# Shaping a Minibinder for a DinB Family Protein

The target is a bacterial protein of the DinB family. Its site combines helices bearing aromatic residues and histidines with a proline-rich loop.

Target sequence: MDASQTPASPATSHPFVQKLRKHREYFHRTLECFRDGDASFRLTQESMTAAGQVLHAAAAIEYFLSGLFGTFEGWSTMSQRQRGFVDMSWAQSANTSPQERNDTPELQEAGRSLKKAAELFDRSMDSASAMFGARTMEELTQAPLLPNPLFPPWFTAAQVFELMLDHTAHHRGALSQYARGLGLEPKIPYFDMAEALHEAMLLSGQESKAGAPVVASP

Starting minibinder, 87 residues: MSEEEYRRRYRKYAEELVKKVEEYRKELEEEGVKRDFELAQLVMEKLFRDLLKEREKLGKDDPDIKIMEQVLYAYFWENFFLKFIWR

Co-folded model of the target and the binder:
Amino acid sequence: MDASQTPASPATSHPFVQKLRKHREYFHRTLECFRDGDASFRLTQESMTAAGQVLHAAAAIEYFLSGLFGTFEGWSTMSQRQRGFVDMSWAQSANTSPQERNDTPELQEAGRSLKKAAELFDRSMDSASAMFGARTMEELTQAPLLPNPLFPPWFTAAQVFELMLDHTAHHRGALSQYARGLGLEPKIPYFDMAEALHEAMLLSGQESKAGAPVVASP
Amino acid sequence: MSEEEYRRRYRKYAEELVKKVEEYRKELEEEGVKRDFELAQLVMEKLFRDLLKEREKLGKDDPDIKIMEQVLYAYFWENFFLKFIWR
Repeated sequence: MDASQTPASPATSHPFVQKLRKHREYFHRTLECFRDGDASFRLTQESMTAAGQVLHAAAAIEYFLSGLFGTFEGWSTMSQRQRGFVDMSWAQSANTSPQERNDTPELQEAGRSLKKAAELFDRSMDSASAMFGARTMEELTQAPLLPNPLFPPWFTAAQVFELMLDHTAHHRGALSQYARGLGLEPKIPYFDMAEALHEAMLLSGQESKAGAPVVASP
Repeated sequence: MSEEEYRRRYRKYAEELVKKVEEYRKELEEEGVKRDFELAQLVMEKLFRDLLKEREKLGKDDPDIKIMEQVLYAYFWENFFLKFIWR
């Protein structure tokens, strides 16, 4: 029994799991400036709402996972979360109310609450971490895909993973513009600016302003 | 195969696929499928099942199967992915 190992699973140290953790953090930092009432904001009548952007990113992650790791039988009998791709189309429709789309109560609530929408996004990220983390880097980078209805068999799972992250960042970028349209100031997503500034001040020995913090909380 | 023969077969399979898309779309609409995303997903599922049947008959390495795959996934990316996932 070698207790020197932190009981971190192999999935926790997995390079793709680490990238997913970072991209989840980036997404949340972009969301931090939004207020409870902003969930239904849209730039135009034909745009998704802010909650819709979050829910679409979550649904797309589930859709990529089903194409990569689902069976064809699983596709035709999709889980309740995967069926959310169809239900989340309400977030894209300018002229369709949630009642007309027959959304589940969970999706209706998530359409009105960025916190609830972000919880669904976190669940999709957890699913991605589990499924990618269960495979070796060799499997992900070198093996051809099994036959599936979404991605050409000459792709690797690693190529689809990079596309999935890029797509997630694409919708995160849209949310930054929504924030600016609301007159908010989105944070830099890549690190905690308040923490980075504090550390820089400690290194410089210039903490004379400790009593005048930034008004906005981190 | 010559480039001319490849282009001819590609065009043939693309035309056949477009016809199948319209047929499957009508069938699904008559069955009560209303939402655009669900309709497109079910059409794609039917097309993929058709490809799997041909693949079983001809073998995964058959030149016609490779062209049919290219046609199917080009259709998917131009008509499903860009419309529903990217946007």

All structures and binding effects here are computed, not measured. Each step makes substitutions in the parent, the best design so far, and they carry forward only if the variant becomes the new parent.

## Step 1: I85R

Problem: Does predicted binding get worse or better with I85R?

Solution: Worse, most likely. In the binder's third helix, Ile85 rests against target Tyr63 while its backbone hydrogen-bonds to target His56 and His167. With arginine, no reliable complex emerges. A long, charged side chain may fit poorly against this aromatic surface.

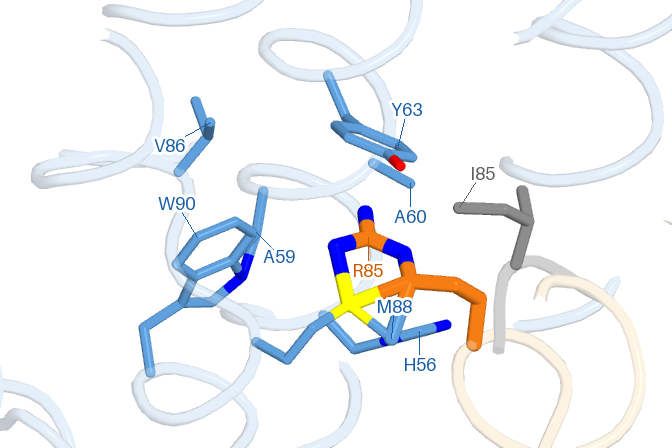
I85R, with the old side chain gray, the new one orange, and target residues, including His56 and Tyr63, blue. Throughout, dashed lines are the polar contacts of just the one model drawn; the description keeps to bonds found in a majority of the models.

## Step 2: F48M

Problem: Up, down or flat: where does F48M send modelled binding?

Solution: Down. Phe48, in the binder's second helix, lies against target Phe72, Pro147, Asn148 and Pro149. Methionine keeps only Phe72 and Pro149. Despite new contacts elsewhere, a flexible chain seems a poor replacement for the broad ring.

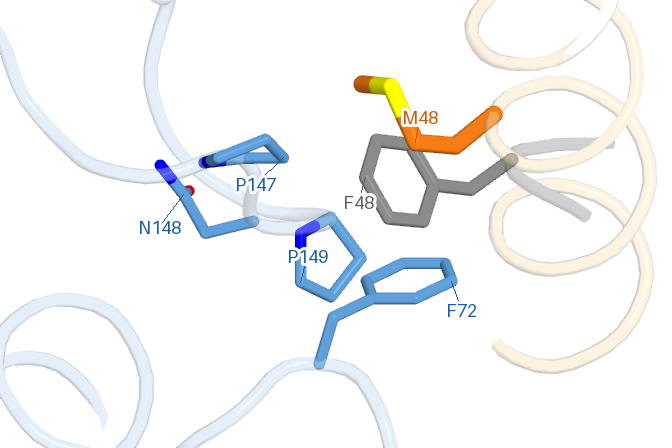
F48M beside target Phe72 and Pro147 to Pro149.

## Step 3: E69K and F80M

Problem: Are E69K and F80M together a predicted gain or loss for binding?

Solution: Seemingly a large loss. In the parent's third helix, Glu69 grazes target Pro153 and Trp154, and Phe80 meets target Tyr63. The variant cannot be placed confidently. The charge reversal, the lost ring or both could be responsible.

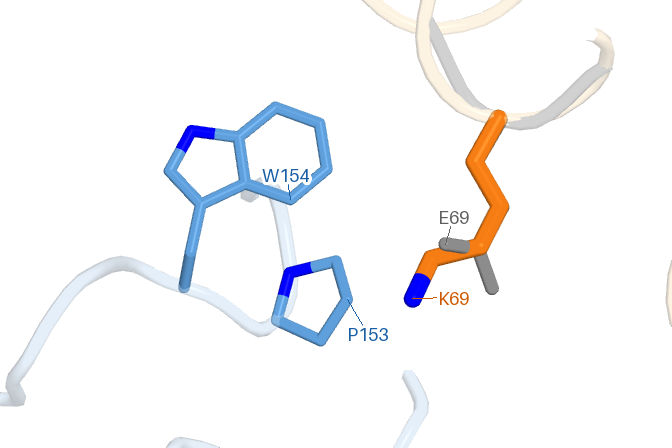
E69K overlaid on the parent's pose, near target Pro153 and Trp154.

## Step 4: L72F

Problem: Does L72F weaken binding?

Solution: No, it is predicted to strengthen it, and the variant becomes the parent. Binder Leu72, in the third helix, has no lasting target contact, whereas phenylalanine reaches target Pro149. Aromatic faces pair well with proline rings, which may explain the gain. Binder Met44 and Tyr73 also add contacts with that loop, and binder Trp77 gains a hydrogen bond to the backbone of target Leu150.

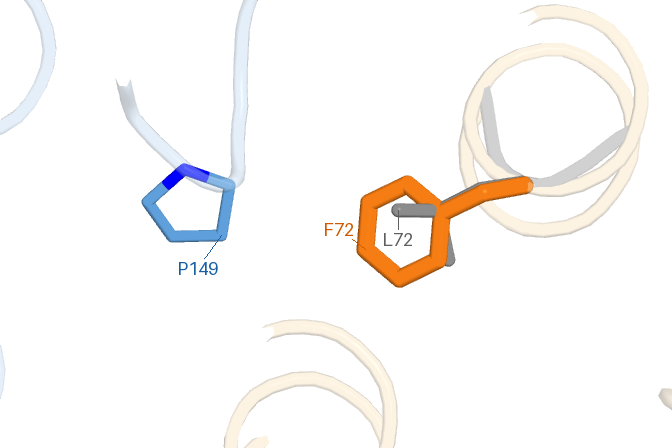
L72F beside target Pro149.

## Step 5: F48I

Problem: How does F48I stack up against the parent on predicted binding?

Solution: Behind it. Isoleucine keeps target Pro149 but gives up target Phe72, Pro147 and Asn148. The binder's Met44 and newly added Phe72 also lose their hold on the loop, suggesting that the ring at position 48 supports its neighbours.

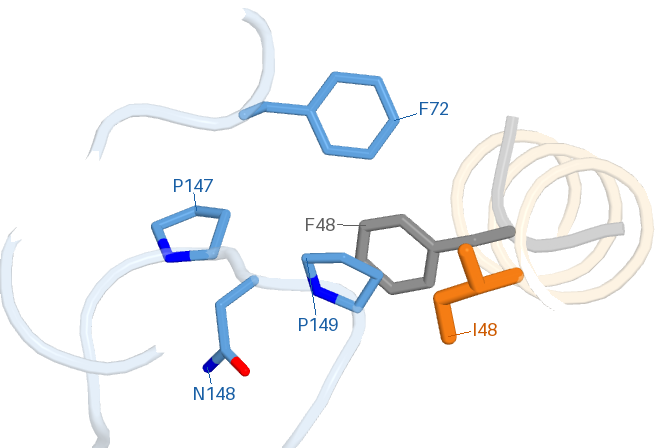
F48I with target Phe72 and Pro147 to Pro149.

## Step 6: F48D

Problem: Should we expect better or worse binding from F48D?

Solution: Far worse, most likely. The ring spanning target Phe72 and the loop is gone, and no convincing complex remains. Aspartate is short and charged, so burying it here probably costs hydration while returning little packing.

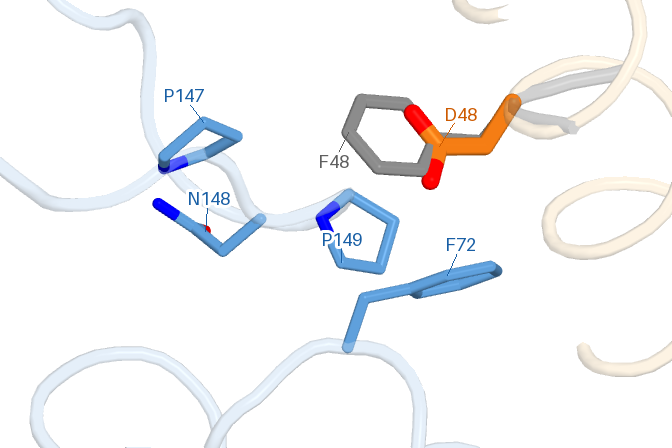
F48D overlaid on the parent's pose, near target Phe72 and Pro147 to Pro149.

## Step 7: F48L

Problem: Is computed binding up, down or flat with F48L?

Solution: Down. Leucine retains target Phe72, Asn148 and Pro149, leaving Pro147 to binder Leu52. However, the loop contacts that binder Met44, Tyr73 and Trp77 gain in step 4 disappear, and binder Glu38 approaches the like-charged target Asp87. Hydrophobicity alone appears insufficient here.

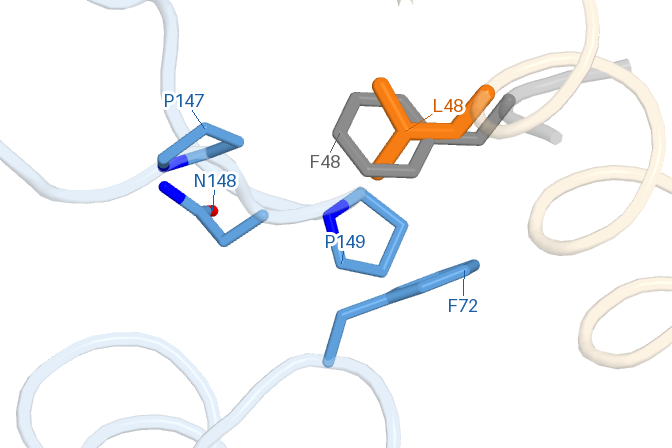
F48L alongside target Phe72 and Pro147 to Pro149.

## Step 8: K83R

Problem: Would you call K83R a gain or a loss for predicted binding?

Solution: Seemingly neither; a wash, so the parent stays. Neither side chain steadily contacts the target from this third-helix position, and the positive charge is preserved.

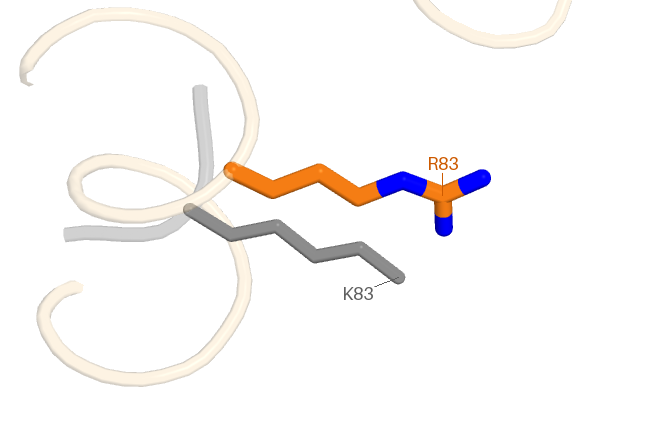
K83R, with no target residue near enough to draw.

## Step 9: R35N and F48I

Problem: Do R35N and F48I together weaken binding?

Solution: Yes, severely, according to the prediction. The parent's loop residue Arg35 hydrogen-bonds to the backbone of target Glu100, while its Phe48 bridges target helix and loop. The variant has no dependable placement. Since F48I alone does less damage, R35N probably adds to the harm, at least in this pairing.

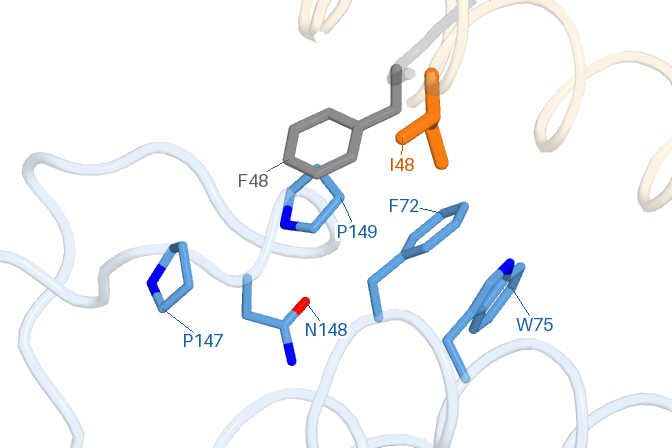
F48I near target Phe72, Trp75 and Pro147 to Pro149.

## Step 10: F80E

Problem: Where does F80E stand against the parent on modelled binding?

Solution: Roughly level, so it is not kept. Glutamate loses the ring's contact with target Tyr63, and contacts elsewhere with target Phe64, Trp75 and Asp166 lapse too. The contacts do not explain this tolerance.

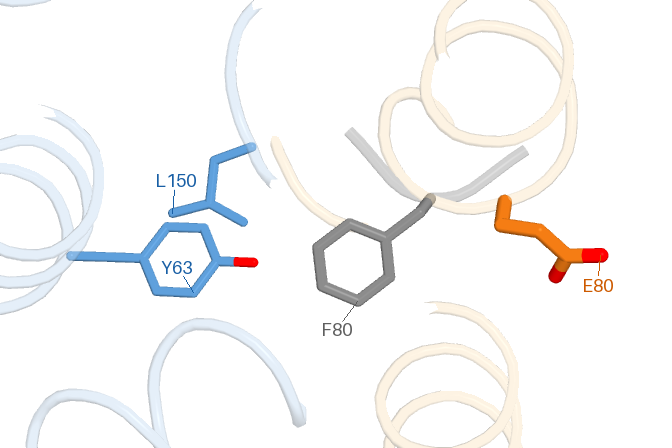
F80E with target Tyr63 and Leu150.

## Step 11: L52F

Problem: Does L52F make predicted binding worse or better?

Solution: Most likely neither, and the parent stays. Leu52, in the binder's second helix, skims target Phe72 and Pro147. Phenylalanine settles against Pro147, but binder Met44 loses target Leu150, so the changes may cancel.

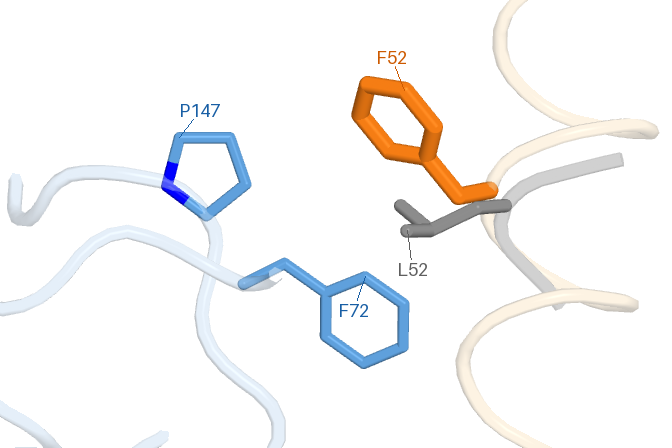
L52F beside target Phe72 and Pro147.

## Step 12: L42E and R87P

Problem: Up, down or flat: how do L42E and R87P affect expected binding?

Solution: Up, and both enter the parent. In the binder's second helix, Leu42 has no steady partner, while Glu42 lightly brushes the oppositely charged target Arg83. At the binder's tail, Pro87 trades arginine's hydrogen bond to the backbone of target Glu46 for glancing contacts with target Met48, His56, His170 and His171.

The backbone of binder Trp86 gains hydrogen bonds to target His167 and His171, perhaps because proline restrains the tail. Neither substitution is tested alone, so the credit cannot be assigned.

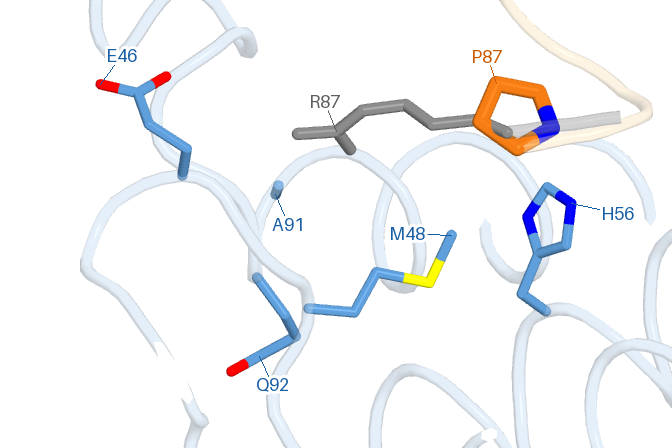
R87P near target Glu46, Met48 and His56.

## Step 13: E45F

Problem: In your view, is E45F a predicted gain or loss for binding?

Solution: Seemingly a gain, and it carries forward. Glu45, in the binder's second helix, touches target Phe72 and Trp75 and hydrogen-bonds to the latter. Phenylalanine forfeits that bond but keeps both partners and adds target Ser76 and Pro149. Binder Met44 also regains target Leu150. This largely nonpolar patch probably suits a ring better than a carboxylate.

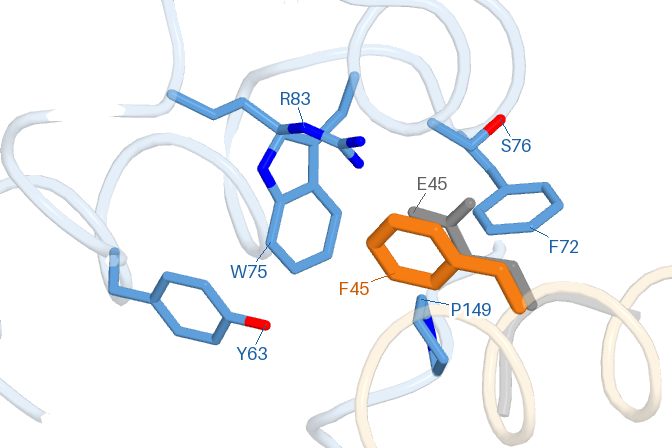
E45F among target Phe72, Trp75, Ser76 and Pro149.

## Step 14: F84Y

Problem: Does F84Y weaken binding?

Solution: No, predicted binding looks unaffected, and the parent stays. Phe84, in the binder's third helix, only grazes target His56. Tyrosine adds equally faint contacts with target Met88 and Gln92, apparently too little to matter, while binder Trp77 loses target Phe151.

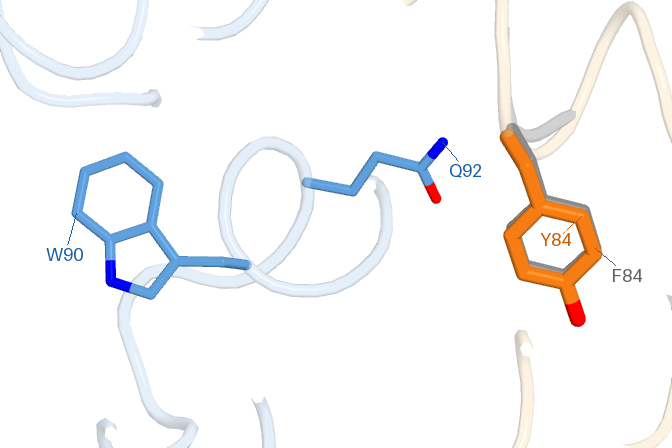
F84Y near target Trp90 and Gln92.

## Step 15: F45N and F80L

Problem: How does the variant with F45N and F80L compare with the parent on predicted binding?

Solution: Far behind it. Binder Asn45 keeps target Phe72 and Ser76 but loses Trp75 and Pro149. Binder Leu80 merely skims target Tyr63, whereas phenylalanine covers both Tyr63 and Leu150. Removing both rings plausibly thins the nonpolar interface, though their separate effects are unknown.

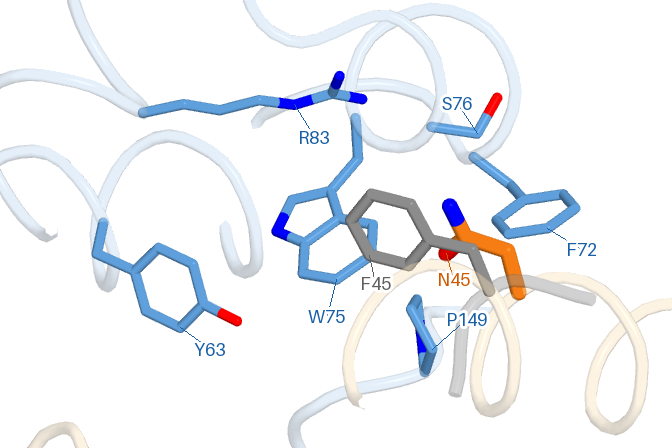
F45N among target Phe72, Trp75, Ser76 and Pro149.

## The resulting design

The best design comes from step 13 and carries L42E, E45F, L72F and R87P. Its predicted binding is far better than the starting design's, and its interface is modelled with confidence.

Final sequence: MSEEEYRRRYRKYAEELVKKVEEYRKELEEEGVKRDFELAQEVMFKLFRDLLKEREKLGKDDPDIKIMEQVFYAYFWENFFLKFIWP

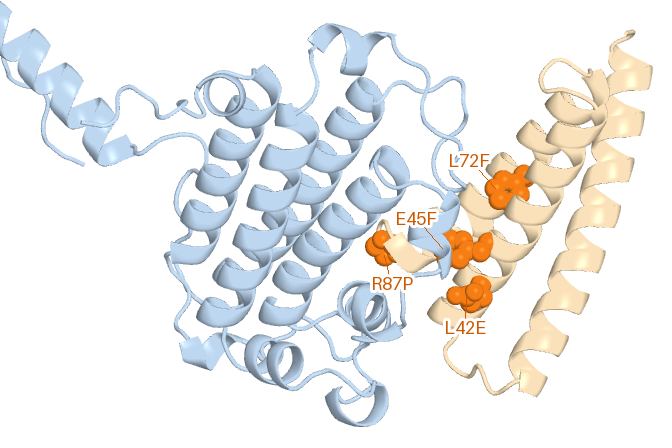
The final complex, with the target pale blue, the binder pale orange and the substituted side chains as orange spheres.

## What this target wants

The predictions favor aromatic rings against the target's Phe72, Trp75 and proline-rich loop. Phenylalanines at binder positions 45, 48 and 72 all meet target Pro149. Binder Met44 adds nonpolar packing, while binder Tyr73 and Trp77, never varied here, both cover the loop and hydrogen-bond to its backbone.

Near the target's histidines, the favored design makes backbone hydrogen bonds from binder Ile85 and Trp86, with the nonpolar Ile85 against target Tyr63 and Phe64. Binder Pro87 and Glu42 are favored as a pair, the latter forming a salt bridge with target Arg83 in the final model.

The single substitutions tried at binder positions 52, 80, 83 and 84 make little predicted difference. The predictions disfavor arginine at 85 and the pairs E69K with F80M, R35N with F48I, and F45N with F80L. Most consistently, they favor keeping binder Phe48, where even the hydrophobic replacements fall short.